How does a small helical protein grip a surface where charged side chains lie among small and oily ones? Charges give up water only at a price, and nonpolar groups repay burial only when they fit. That is the problem posed by this site on a bacterial 4-vinyl reductase (4VR) domain-containing protein. Every structure and binding effect described here is computed, and none is measured.

The target: MPTIQEQLLASILRGDQQVANREHLGAMVPIQLFQAMRLVGMGSAIQDMVGDGADALVYRSGQSLGEILGKAVLPQADNDLGKYVGLIRAVCLQLSIGQVVVEKVALQDDLIRLRVDECVSCAGIEAADHPICHFEAGMVGGIVRTFTKTSVRAIETRCNATGDGTCGIDVHILNRQ

The starting design, a 68-residue minibinder: MTAEELLKKAEEIAKNGNIYDIEVYYDFLLGYAEAKIRNSKGDPEILKLWEEAKEIVEKEYKEALKKQ

Each candidate is compared with the parent sequence, the best design so far. Swaps are always in the binder.

Take Leu65Gln. Leu65, on helix 3, rests against the target's Ser151, Leu174 and Asn175. Would this swap improve predicted binding? No, it is a large setback, and no reliable bound structure emerges. Glutamine probably brings a polar amide to a spot that suits leucine's shape and oiliness.

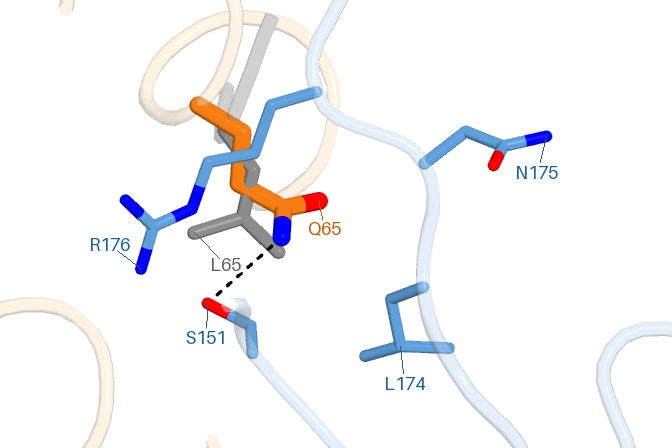
Leu65Gln near the target's Ser151, Leu174 and Asn175, with the old side chain gray, the new one orange and target residues blue. Here and below, any dashes link polar atoms that lie close in one sampled model; some don't hold up in repeat predictions, and the text doesn't count them.

Now pair Tyr26Phe with Phe28Tyr, both on helix 2. Tyr26 has no lasting hold on the target, while Phe28 lies against its Gly53, Ala56 and Leu57. Is this bad news for predicted binding? No, it is good news, and the candidate becomes the parent sequence. Tyr28 keeps the same neighbours and Phe26 stays out of contact, so the contacts neither explain the gain nor assign it to either swap.

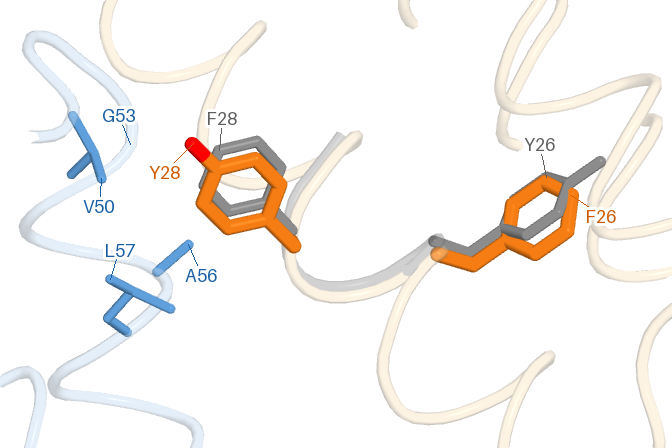
Phe28Tyr and Tyr26Phe, with the target's Val50, Gly53, Ala56 and Leu57.

Arg38, on helix 2, forms a salt bridge with the target's Asp55 and leans on its His130. Does Arg38Lys gain or lose predicted affinity? It loses affinity, so arginine stays. Lysine keeps both partners, but arginine's flat guanidinium group may pair with a carboxylate and lie against a ring better than a compact amine can.

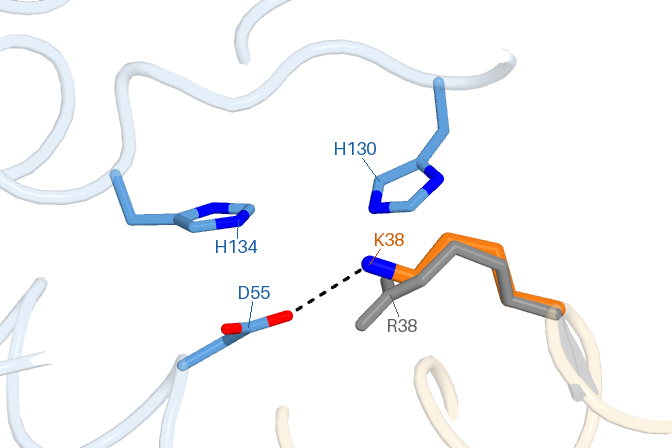
Arg38Lys beside the target's Asp55, His130 and His134.

Leu30, also on helix 2, sits against the target's Arg153. Which way does computed affinity move with Leu30Met? Downward, and leucine is kept. Methionine touches the same arginine, so the contacts offer no explanation, though a more flexible chain may cost more to hold still.

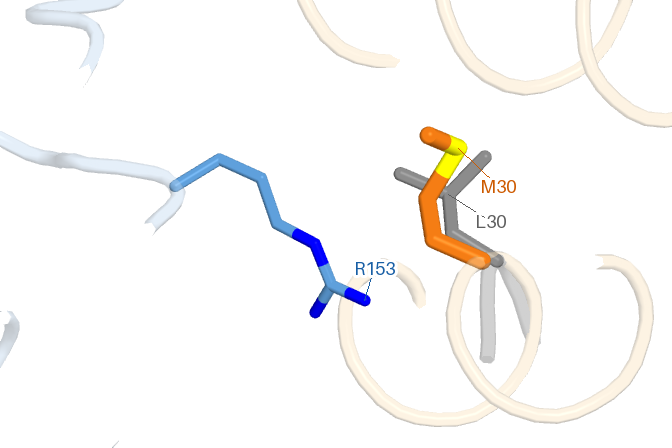
Leu30Met next to the target's Arg153.

Consider Tyr28Phe, Tyr32Phe and Arg38Glu together. On helix 2, Tyr28 covers the target's Gly53, Ala56 and Leu57, Tyr32 its Asp52 and Gly53, and Arg38 meets its Asp55 and His130. How is the modelled favourability of binding affected? It falls steeply, leaving no trustworthy complex, and the candidate is dropped. Placing an acid opposite Asp55 is the natural suspect, although the lost hydroxyls could also matter.

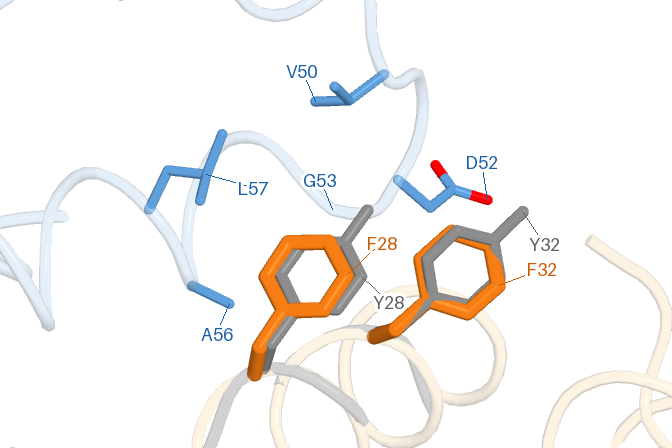
Tyr28Phe and Tyr32Phe laid onto the earlier design's pose, with the target's Val50, Asp52, Gly53, Ala56 and Leu57.

Another candidate combines Glu23Phe, Leu30Met and Leu65Ile. Glu23, on helix 2, makes a salt bridge to the target's Arg145 and a hydrogen bond to its Ser151; Leu30 touches its Arg153, and Leu65 its Ser151, Leu174 and Asn175. Is this candidate predicted to outperform the parent sequence? No, it underperforms badly, with no dependable placement on the target. Phenylalanine can make neither of glutamate's polar bonds, but Leu30Met already costs something alone, and the blame cannot be divided.

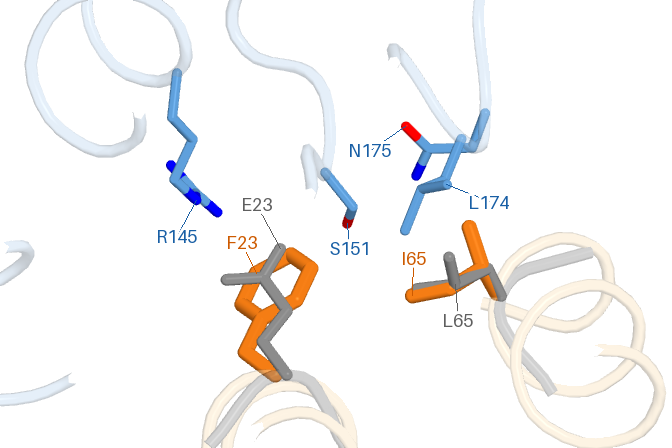
Glu23Phe and Leu65Ile laid onto the earlier design's pose, with the target's Arg145, Ser151, Leu174 and Asn175.

Ala35, on helix 2, nestles against the target's Asp52. Would Ala35Ser improve predicted binding? No, it is a lateral change, and alanine remains. Serine keeps the contact and adds a hydrogen bond to Asp52, which perhaps only repays the water both groups give up.

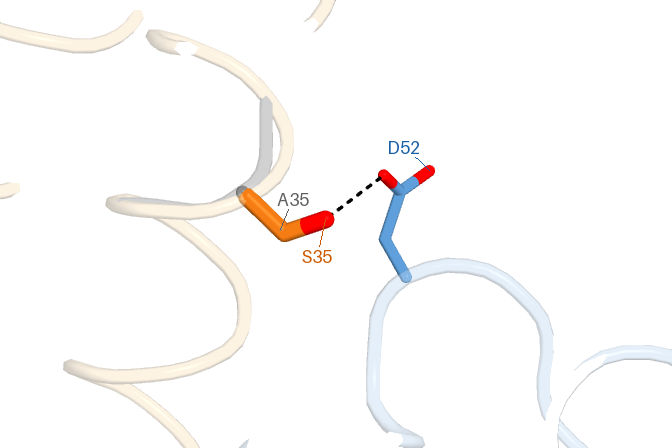
Ala35Ser beside the target's Asp52.

Return to Leu65, against the target's Ser151, Leu174 and Asn175. Is Leu65Phe bad news for modelled binding? Yes, very bad news: the binder finds no convincing position, and leucine stays. Since polar glutamine and oily phenylalanine both fare poorly, shape probably matters here as well as hydrophobicity.

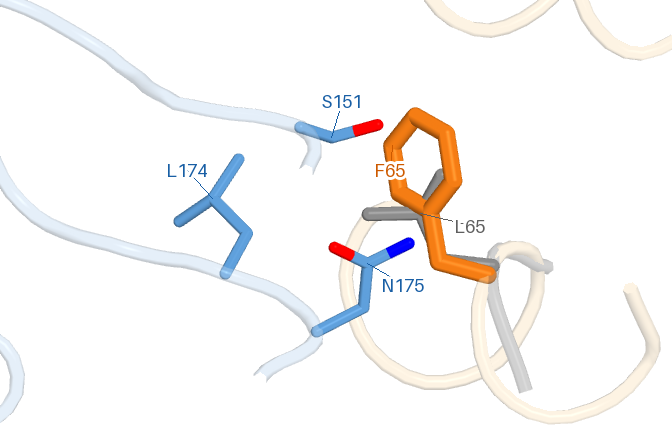
Leu65Phe among the target's Ser151, Leu174 and Asn175.

Glu23Asp with Leu65Ile alters both the binder's link to the target's Arg145 and Ser151 and its contact with Ser151, Leu174 and Asn175. Does the pair gain or lose computed affinity? It loses a great deal and is set aside, with no credible bound arrangement. Aspartate keeps the charge but shortens the reach, while isoleucine branches closer to the backbone. Either could spoil the fit.

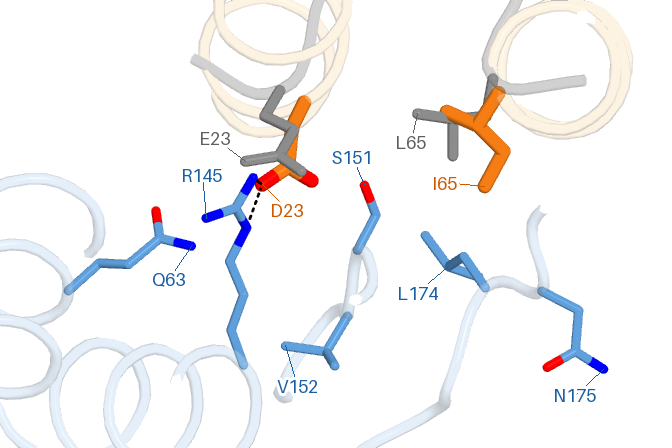
Glu23Asp and Leu65Ile, with the target's Gln63, Arg145, Ser151, Val152, Leu174 and Asn175.

Ala35Val replaces the methyl group that touches the target's Asp52. Where does predicted affinity go? Sharply downward, without a reliable complex, so alanine stays. Because serine is tolerated, the likely trouble is valine's branched bulk, which may crowd Asp52 and is also less comfortable in a helix.

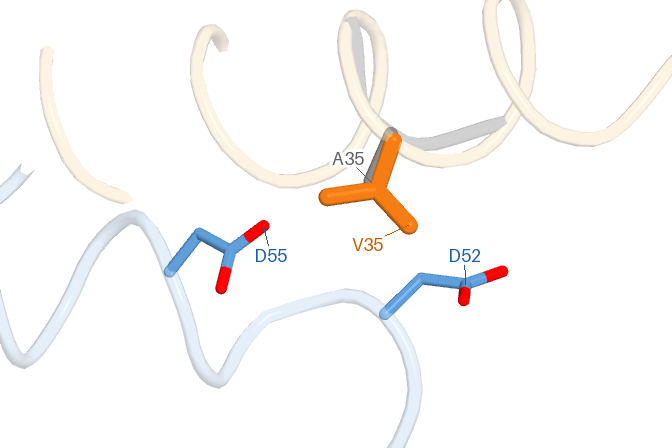
Ala35Val laid onto the earlier design's pose, near the target's Asp52 and Asp55.

Next come Ile19Val, Val24Glu and Leu30Lys, all on helix 2. Ile19 only grazes the target's Ser151, Val24 rests on its Arg60, and Leu30 on its Arg153. What happens to the computed favourability of binding? It drops a long way, no settled complex appears, and the parent sequence stands. Lys30 might repel Arg153, and Glu24 may be a poor substitute for valine's packing, but no swap is isolated.

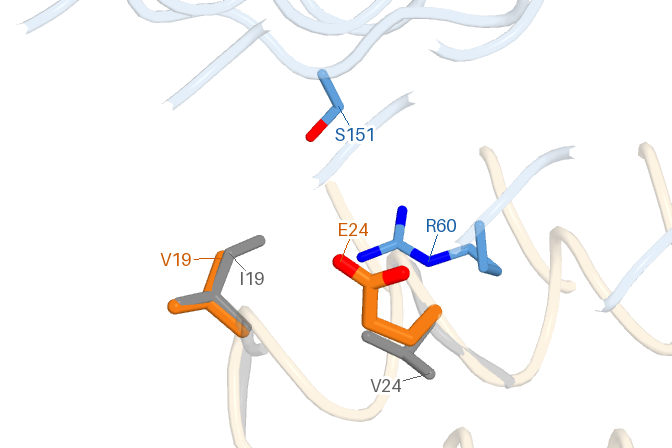
Val24Glu and Ile19Val laid onto the earlier design's pose, with the target's Arg60 and Ser151.

Now take Tyr28Phe, Gly31Phe and Ile46Lys. Tyr28 lies on the target's Gly53, Ala56 and Leu57. Gly31, on helix 2, scarcely meets its Asp52, Ala56 and Arg153, and Ile46, on helix 3, makes no regular contact. Is the candidate expected to outperform the parent sequence? Yes, and it takes over that role.

Phe31 now reaches the target's Asp55, Ala56, Tyr59 and His134, Phe28 trades Leu57 for Val50, and Lys46 stays clear. The target's Arg153 exchanges salt bridges with the binder's Asp27 and Glu34 for one with Glu58, while the binder's like-charged Lys54 comes close. The binder's Val24 also leaves the target's Arg60. A ring filling the space above glycine is an attractive explanation, but the credit belongs to the swaps as a group.

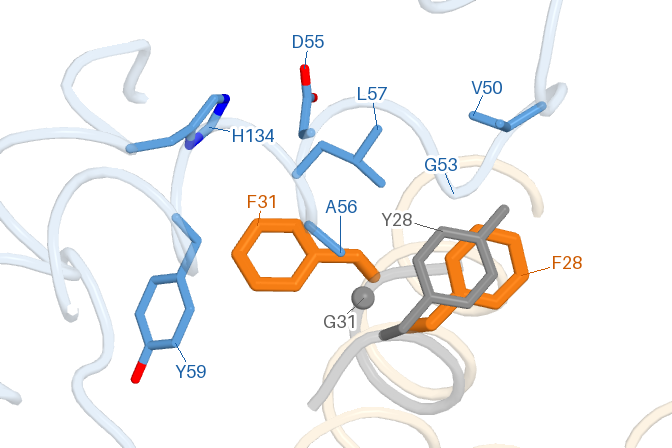
Tyr28Phe and Gly31Phe, with the target's Val50, Gly53, Asp55, Ala56, Leu57, Tyr59 and His134.

Consider Glu23Asn, Phe28Tyr and Leu30Tyr. Glu23 holds the target's Arg145 and Ser151, Phe28 covers its Val50, Gly53 and Ala56, and Leu30 touches its Arg153. Would these swaps improve modelled binding? No, they are a setback and are not kept. Asn23 retains the hydrogen bond to Ser151 but loses the salt bridge, Tyr28 moves from Val50 to Leu57, and Tyr30 adds the target's Ile155. The binder's Asp27 switches from Arg60 to Arg153, and its Phe31 from Asp55 to Arg153, while Val24 regains Arg60. The lost pairing with Arg145 may contribute, amid this wider shuffle.

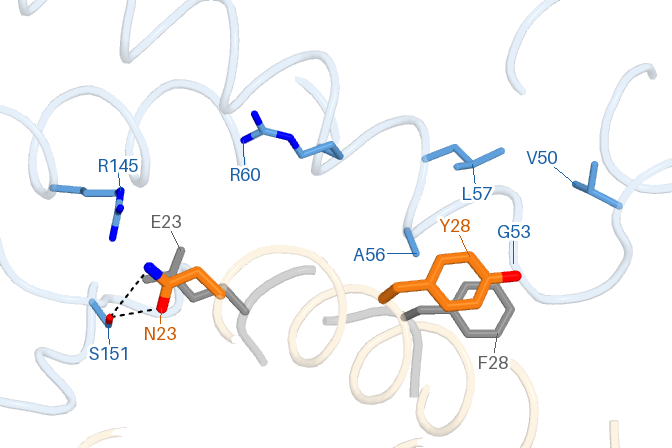
Phe28Tyr and Glu23Asn, with the target's Val50, Gly53, Ala56, Leu57, Arg60, Arg145 and Ser151.

Tyr32 lies over the target's Asp52 and Gly53, and Leu65 now touches its Ser151 and Leu174. Is Tyr32Leu with Leu65Tyr bad news for predicted binding? Yes, seriously so, and both are discarded. Leu32 loses Gly53. Tyr65 adds Asn175 and a hydrogen bond to the backbone of Ser151, a residue that the binder's Tyr61 now bonds to as well. These additions evidently do not compensate, perhaps because a ring fits poorly at 65 or is missed at 32.

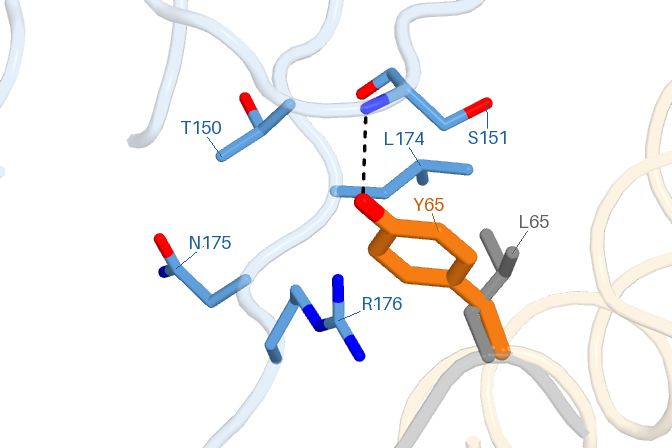
Leu65Tyr with the target's Thr150, Ser151, Leu174, Asn175 and Arg176.

Tyr20, on helix 2, just brushes the target's Arg60. Does Tyr20Lys gain or lose predicted affinity? It gains, and the candidate becomes the parent sequence. Lys20 makes no persistent contact, so the interface does not explain this. Possibly lysine simply suits an exposed helical position better.

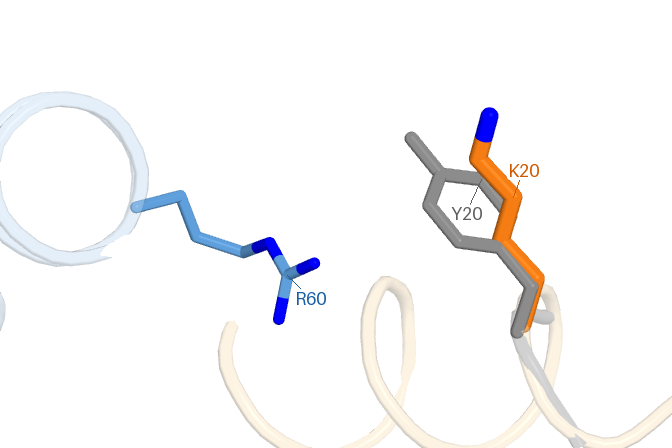
Tyr20Lys near the target's Arg60.

Glu23Tyr with Leu65Ile replaces the acid that holds the target's Arg145 and Ser151, and the leucine against its Ser151 and Leu174. Which direction does modelled affinity take? Far downward, so neither is adopted. Tyr23 still bonds to Ser151 but has no salt bridge, and Ile65 shifts from Ser151 to Asn175. On helix 3, Glu58 loses its packing against the target's Arg153, and Lys62 against its Leu174. The missing charge and the altered seating of that helix could both contribute.

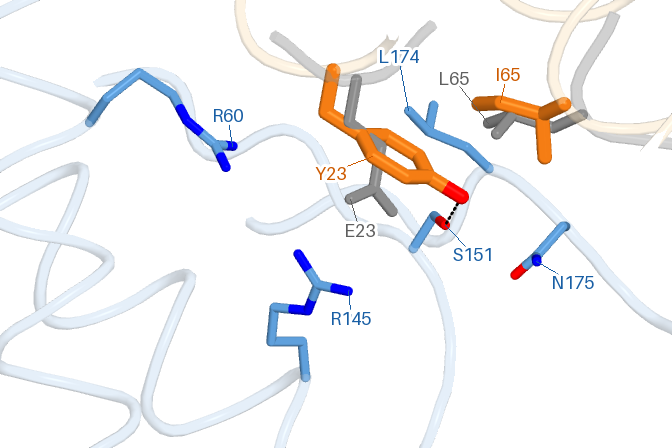
Glu23Tyr and Leu65Ile, with the target's Arg60, Arg145, Ser151, Leu174 and Asn175.

Take Glu34Gln with Asn39Gln, on helix 2. In the current parent sequence, Glu34 again forms a salt bridge with the target's Arg153, while Asn39 hardly reaches its Asp52. How is the predicted favourability of binding affected? It is essentially unchanged, and the parent sequence stays. Gln34 lets go of the target and Gln39 hydrogen-bonds to Asp52. The effects may cancel, or both may be small.

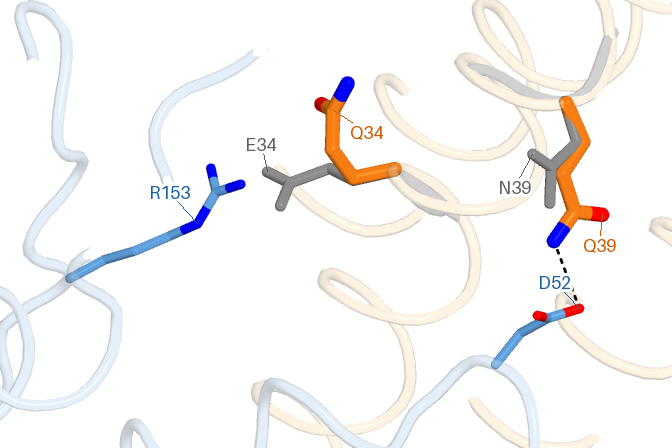
Asn39Gln and Glu34Gln, with the target's Asp52 and Arg153.

The best design overall is therefore the Tyr20Lys candidate, which also carries Tyr26Phe, Gly31Phe and Ile46Lys, with position 28 back at phenylalanine. It is predicted to bind far better than the start, and its interface is modelled with confidence.

Its sequence: MTAEELLKKAEEIAKNGNIKDIEVYFDFLLFYAEAKIRNSKGDPEKLKLWEEAKEIVEKEYKEALKKQ

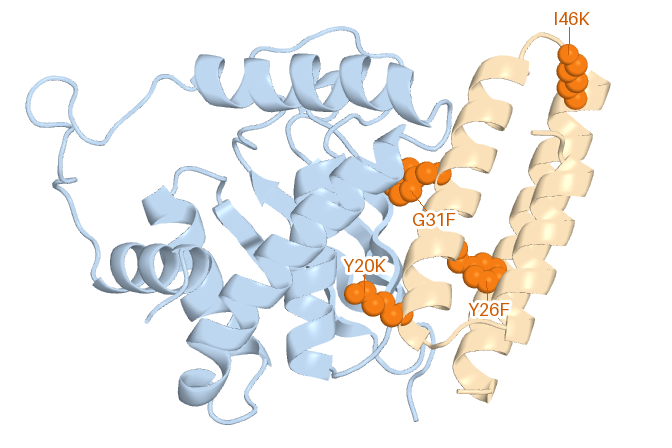
The whole final complex, target pale blue and binder pale orange, with side chains that differ from the start as orange spheres.

So what does this target want? The predictions favor an aromatic centre on the binder's helix 2: Phe28, Phe31 and Tyr32 spread over the target's Val50, Asp52, Gly53, Asp55, Ala56, Tyr59 and His134, although none of these rings is tested alone. Around them they favor complementary charges, with the binder's Glu23, Asp27, Lys36 and Arg38 facing the target's Arg145, Arg60, Asp52 and Asp55, respectively, and its Glu34 and Glu58 facing Arg153. Arginine does better than lysine at 38, and every candidate replacing Glu23 does worse, always alongside other swaps.

They also favor leucine at 65 against the target's Ser151 and Leu174, leucine at 30 against its Arg153, a small alanine or serine at 35, and lysine over tyrosine at the peripheral position 20. Avoid glutamine or phenylalanine at 65, methionine at 30 and valine at 35, and be wary of isoleucine or tyrosine at 65 and an acid at 38. Finally, an extra hydrogen bond is no guarantee of better predicted binding.